# Designing a minibinder against ribosomal protein uL29

The target is the large ribosomal subunit protein uL29 from Chlamydiota.

Target sequence: MVKLSEIRDQSEDQLEFRLTEIDREYFDLVNELKISHKLEKPHFLKSLKKEKAQILTILTERKRQSKS

Starting binder: SDRLRLVTIASNARILAADLAGEPGVSRRQRRELRRLRRRARRLRRNYRGLSDEEIFREVESILRAIARVAPDARRIVEILLRRAERAWRRIQQ

The two are predicted to dock like this:
Amino acid sequence: MVKLSEIRDQSEDQLEFRLTEIDREYFDLVNELKISHKLEKPHFLKSLKKEKAQILTILTERKRQSKS
Amino acid sequence: SDRLRLVTIASNARILAADLAGEPGVSRRQRRELRRLRRRARRLRRNYRGLSDEEIFREVESILRAIARVAPDARRIVEILLRRAERAWRRIQQ
Repeated sequence: MVKLSEIRDQSEDQLEFRLTEIDREYFDLVNELKISHKLEKPHFLKSLKKEKAQILTILTERKRQSKS
Repeated sequence: SDRLRLVTIASNARILAADLAGEPGVSRRQRRELRRLRRRARRLRRNYRGLSDEEIFREVESILRAIARVAPDARRIVEILLRRAERAWRRIQQ
């Protein structure tokens, strides 16, 4: 499980770059595993999607804090 | 940037190690080693600014290879991540 605090210690540049890479990495992994018919460690794919959601939450929080 | 791409692959390694450490049936020794590898990946991600691009690549490679040694059933995922790290390193060298 990825801890939210470990994501918060990253800069916005790191987080935004990670967002663009997660989508690419997710689709590439799904395609590789589908071609081989070996679905190794499906929790890893779910963990990537969870990280994406956590990053979006943190970026939204930072936008709200900058408005106040 | 290809430097940041190497760093984000370390985030993949950290997530993979954490997931593997939490699986039922993993031995106490395997869990300990996977948690150590998770911490190595986290340190790299946090502290990469003081490292050269080659040092970043070598640490990412080392962590990924160690994950596959400790947890052979994740070997294919590790191979995919290693190929991406190698591709990024080759682009840096151009």

Every structure and binding outcome here is a computed prediction, with no affinity measurement behind it.

## Trial 1

What does the binder replacement R76L do? R76 forms a salt bridge with target E32 and hydrogen bonds with S36 and, through backbone, E40.

Predicted binding is about unchanged, so the starting design remains the running best. L76 keeps the backbone bond and rests against target L33, perhaps making up for the lost polar contacts.

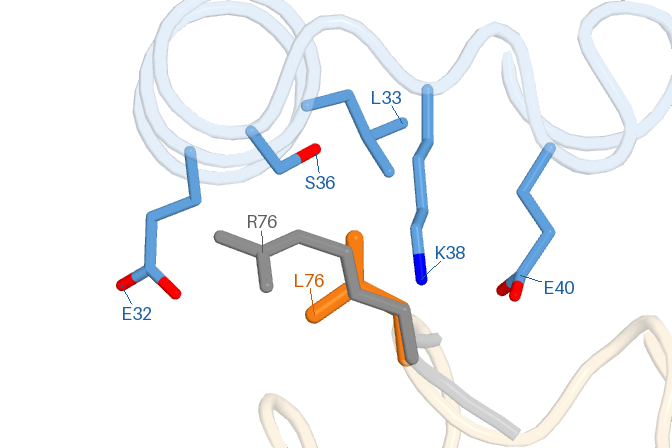
R76L near target E32, L33, S36 and E40, with the old side chain gray, the new one orange and target residues blue. Only one of the repeated predictions is pictured each time, with dashes for its possible hydrogen bonds; only those that persist from model to model count as bonds in the text.

## Trial 2

How does L4T+R76K fare? Binder L4 lies against target F17, while R76 reaches E32, S36 and E40.

The pair is predicted to diminish binding. The model finds no reliable placement. Since position 76 tolerates leucine, reduced hydrophobic cover for F17 is a plausible cause, though neither replacement is isolated.

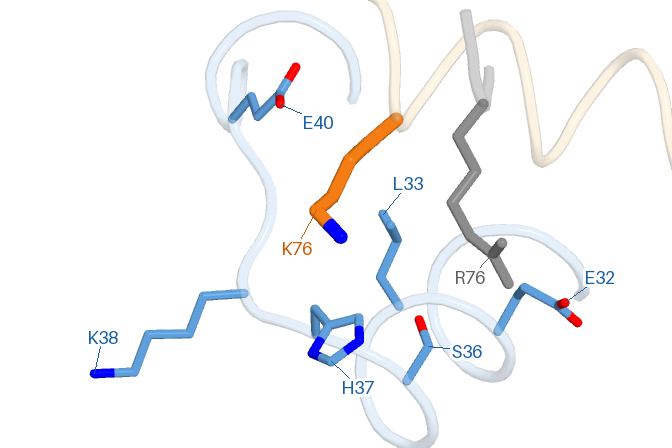
R76K beside target E32, L33, S36 and E40.

## Trial 3

What follows from T8I+L20S? Binder T8 touches target F17 and E21 and hydrogen-bonds to R18; L20 leans on K41.

This variant is far less likely to bind, by the model, and its position is uncertain. Isoleucine lacks a hydroxyl for R18, and serine offers little surface to K41; either could matter.

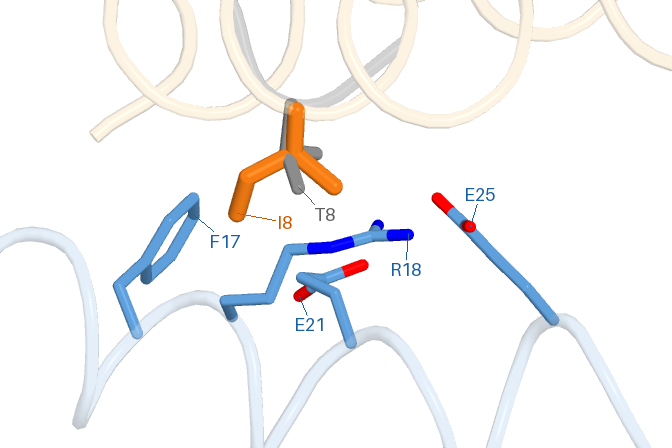
T8I among target F17, R18, E21 and E25.

## Trial 4

What happens with S11R, where the binder's small serine sits against target R18?

The replacement is predicted to diminish binding, and no dependable complex emerges. The old contact alone does not explain why arginine fares poorly in this particular sequence.

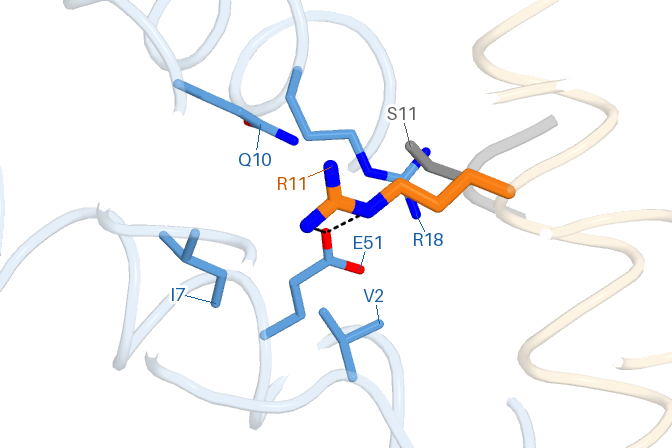
S11R near target V2, Q10, R18 and E51.

## Trial 5

What about L4N+R5G+I80T? Binder L4 and R5 cover target F17, R5 also pairs with E21, and I80 meets L29 and E32.

Together they are predicted to diminish binding, leaving the docking unclear. Lost hydrophobic surface, a lost salt bridge and a helix loosened by glycine could each contribute.

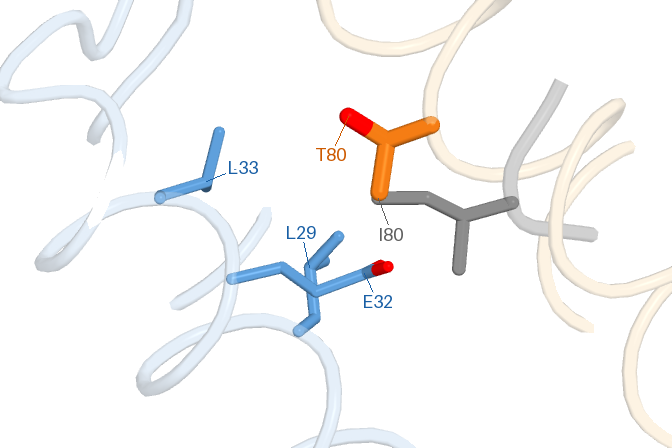
I80T beside target L29, E32 and L33.

## Trial 6

How does L20M affect a binder position that rests on target K41?

By the model, the methionine variant is less likely to bind. Its contacts cannot be read with confidence. Leucine may support the lysine's hydrocarbon stem better than flexible methionine does.

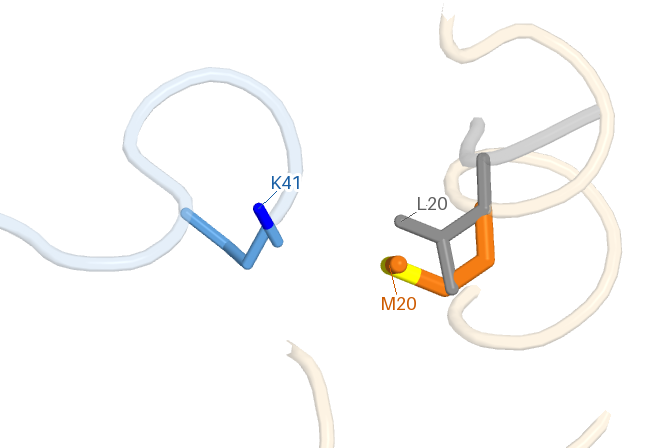
L20M next to target K41.

## Trial 7

What comes of T8S+I15L+D19S? Binder T8 contacts target F17, R18 and E21; I15 touches V2, F44 and E51; D19 hydrogen-bonds to S47.

The combination is predicted to boost binding and becomes the running best. S8 keeps the R18 hydrogen bonds, L15 nestles among target F44, S47, L48 and E51, and S19 touches F44 and bonds to its backbone. Binder I77 trades target E40 for L33. A better fit around F44 may be responsible, but no single replacement can take the credit.

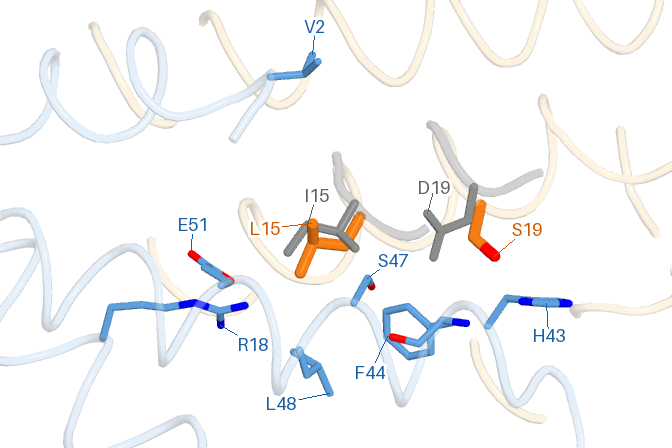
I15L and D19S around target F44, S47, L48 and E51.

## Trial 8

What does N12R do, given that binder N12 hydrogen-bonds to target R18?

It is predicted to diminish binding sharply, with no trustworthy arrangement of the chains. A long, positive side chain probably crowds and repels R18 where asparagine could accept a hydrogen bond.

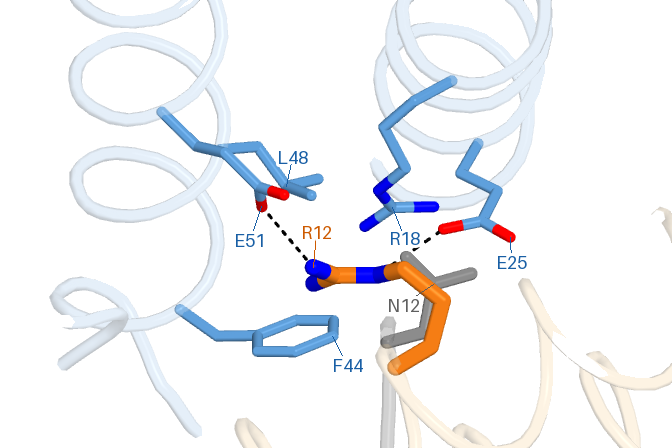
N12R near target R18, E25 and F44.

## Trial 9

How does R45Y+R49N+I80L compare? Binder R45 pairs with target E6 and contacts Q10 and Q14, R49 hydrogen-bonds to target S11, and I80 touches L29 and E32.

Modelled binding hardly moves, and the running best stands. Y45 only grazes the target, N49 makes no lasting contact, and L80 keeps isoleucine's partners. New bonds from binder S11 to target R18 and E51, and from binder R14 to E51, may offset the losses.

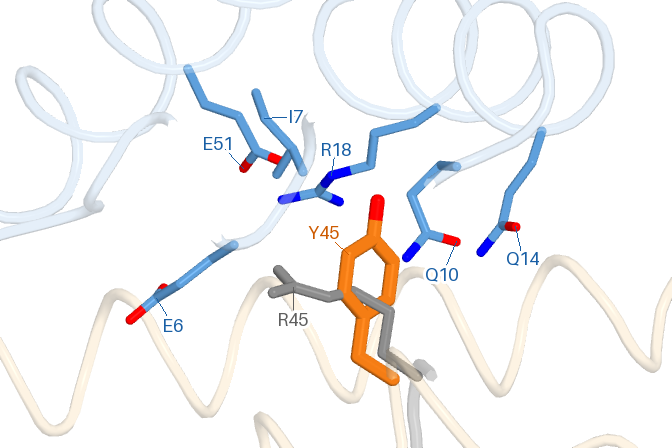
R45Y near target E6, Q10, Q14 and R18.

## Trial 10

What is the effect of N12M+L15I? Binder N12 bonds to target R18, and L15 sits among F44, S47, L48 and E51.

The model makes this variant much less likely to bind and cannot place it securely. Methionine gives up a polar partner for R18, while isoleucine's branching near the backbone may fit less well against F44.

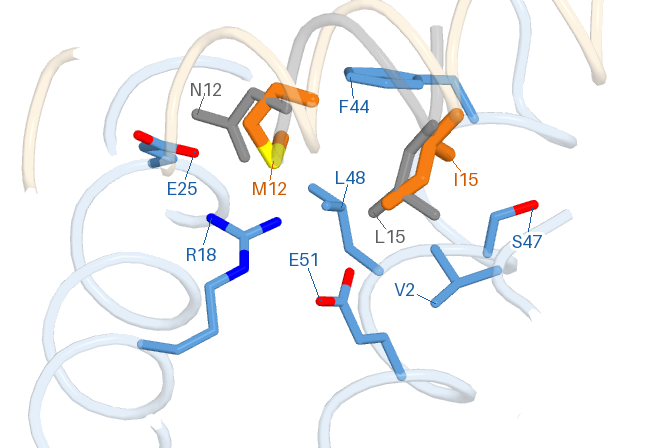
L15I and N12M near target R18, E25, F44 and L48.

## Trial 11

Where does S8V+R42A lead? Binder S8 touches target F17 and hydrogen-bonds to R18; R42 forms a salt bridge with E6.

These replacements are predicted to diminish binding greatly, and the complex is poorly defined. Both remove polar groups, so this trial cannot separate their effects.

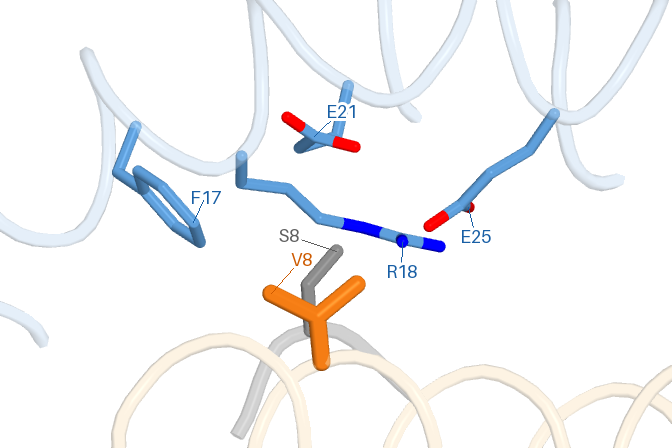
S8V beside target F17, R18 and E21.

## Trial 12

What happens with S11R+R42I? Binder S11 rests against target R18, and R42 pairs with E6.

The pair is predicted to boost binding and is carried forward. R11 forms a salt bridge with target E51, hydrogen-bonds to Q10 and lies against V2 and R18, despite sharing R18's charge. I42 has no stable partner, and binder L15 shifts from target S47 and L48 toward M1.

S11R alone diminished predicted binding in trial 4, so its value seems to depend on context. Removing nearby R42 may ease charge crowding, or the trial 7 replacements may make room.

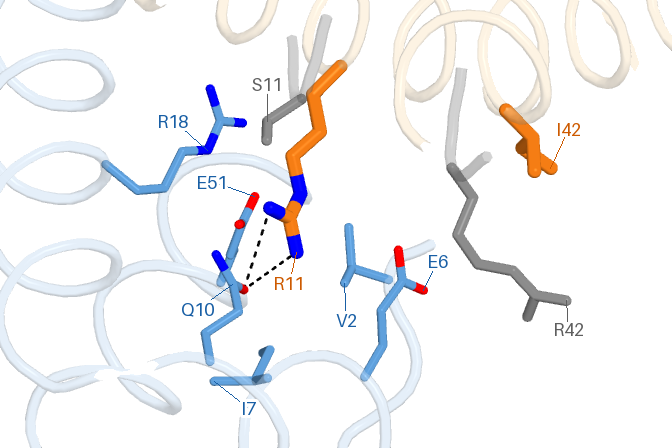
S11R and R42I near target V2, E6, Q10, R18 and E51.

## Trial 13

What does L81K do at a binder position that only brushes target E25?

The variant is far less likely to bind, by the model, and has no convincing placement. So faint a contact does not explain this; leucine may help hold the binder's own helices together.

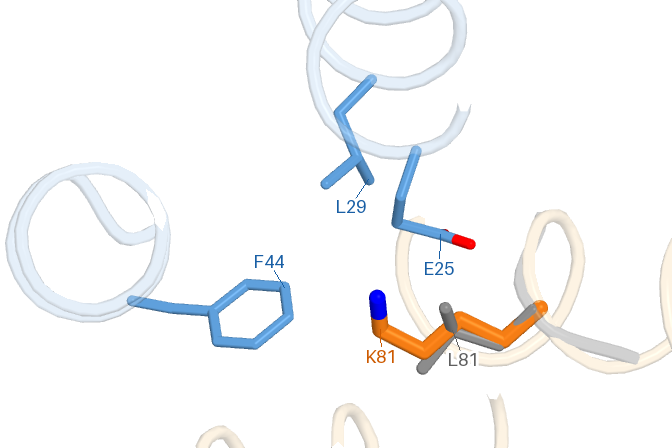
L81K laid onto the earlier design's pose, near target E25, L29 and F44.

## Trial 14

How does R11H+D73A fare? Binder R11 contacts target V2, Q10 and R18 and pairs with E51; D73 pairs with K41.

Together they are predicted to diminish binding steeply. H11 still touches V2 and R18 but loses Q10 and holds E51 by just a hydrogen bond. A73 scarcely reaches K41, and binder E23 no longer lies against that lysine. The lost salt bridges are the likely cost.

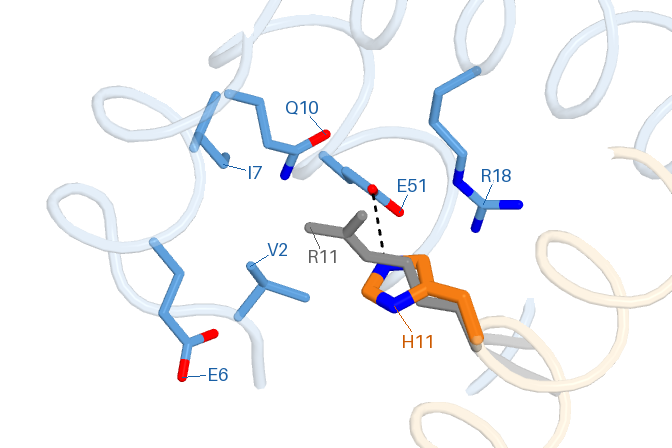
R11H among target V2, Q10, R18 and E51.

## Trial 15

What follows from L15I+E23K+D73N? Binder L15 touches target M1, V2 and F44, while E23 and D73 both form salt bridges with K41.

Binding becomes much less likely in the model, which settles on no clear complex. K41 loses its acidic partners and may face a positive charge, a plausible cause, although L15I could also contribute.

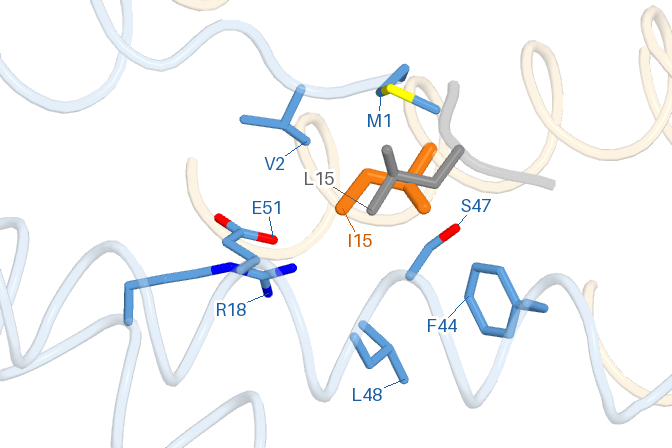
L15I near target M1, V2, F44 and L48.

## Trial 16

What does S8V do alone? Binder S8 hydrogen-bonds to target R18 and touches E21.

Valine is predicted to diminish binding severely, leaving the binder's position unresolved. Similarly sized threonine was accommodated here, so the missing hydroxyl probably matters more than bulk. This could also account for trials 3 and 11.

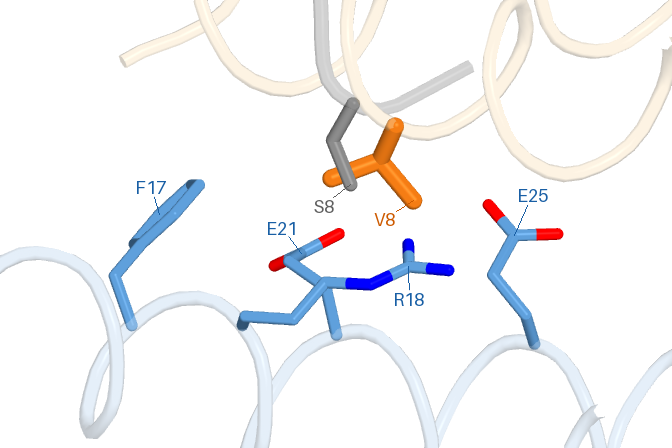
S8V among target F17, R18, E21 and E25.

## Trial 17

What comes of N12S, where binder N12 hydrogen-bonds to target R18 and E25?

Serine is predicted to boost binding, giving a new running best. S12 keeps both partners, and binder R76 now rests on target L33. A shorter polar side chain may let the helices sit closer.

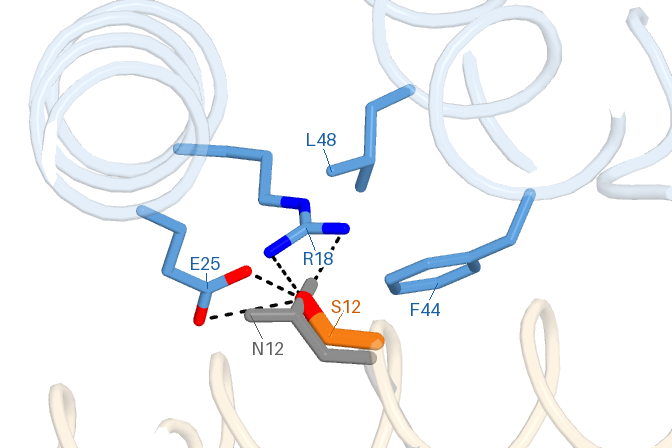
N12S near target R18, E25 and F44.

## What this target wants

The overall best carries T8S+S11R+N12S+I15L+D19S+R42I. By the model, it is far more likely to bind than the starting design, and its interface is confidently placed.

Final binder: SDRLRLVSIARSARLLAASLAGEPGVSRRQRRELRRLRRRAIRLRRNYRGLSDEEIFREVESILRAIARVAPDARRIVEILLRRAERAWRRIQQ

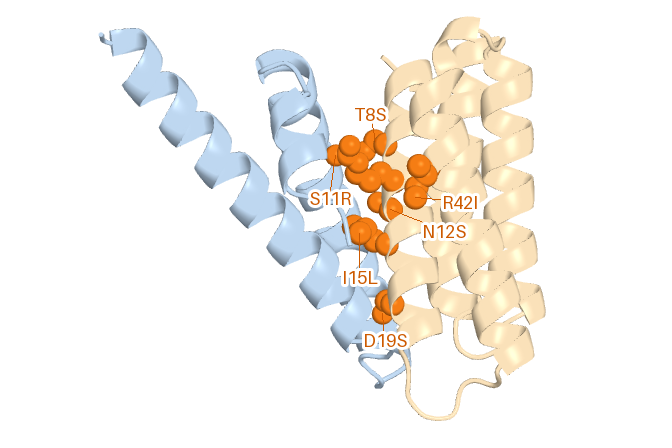
The final complex, with the target pale blue, the binder pale orange and side chains that differ from the start as orange spheres.

The binder's first and fourth helices carry most of the interface. The predictions favor small hydroxyl side chains at binder positions 8 and 12, beside target R18, and, in the final context, arginine at 11 reaching E51. They favor hydrophobic cover too: binder L4 on target F17, L15, L16 and I77 around F44, and I80 on L29. Binder S19 fits against target H43 and F44.

Complementary charges complete the modelled interface. Binder E23 and D73 join L20 around target K41, while R5, R14, R83 and R84 meet the target's acidic residues. Positions 45, 49 and 76 appear more forgiving.

The predictions argue against nonpolar residues at binder position 8, long side chains at 12, methionine at 20 and lysine at 81. Isoleucine at 15 and removal of the acids facing target K41 also look unfavorable, though both are tested only alongside other replacements.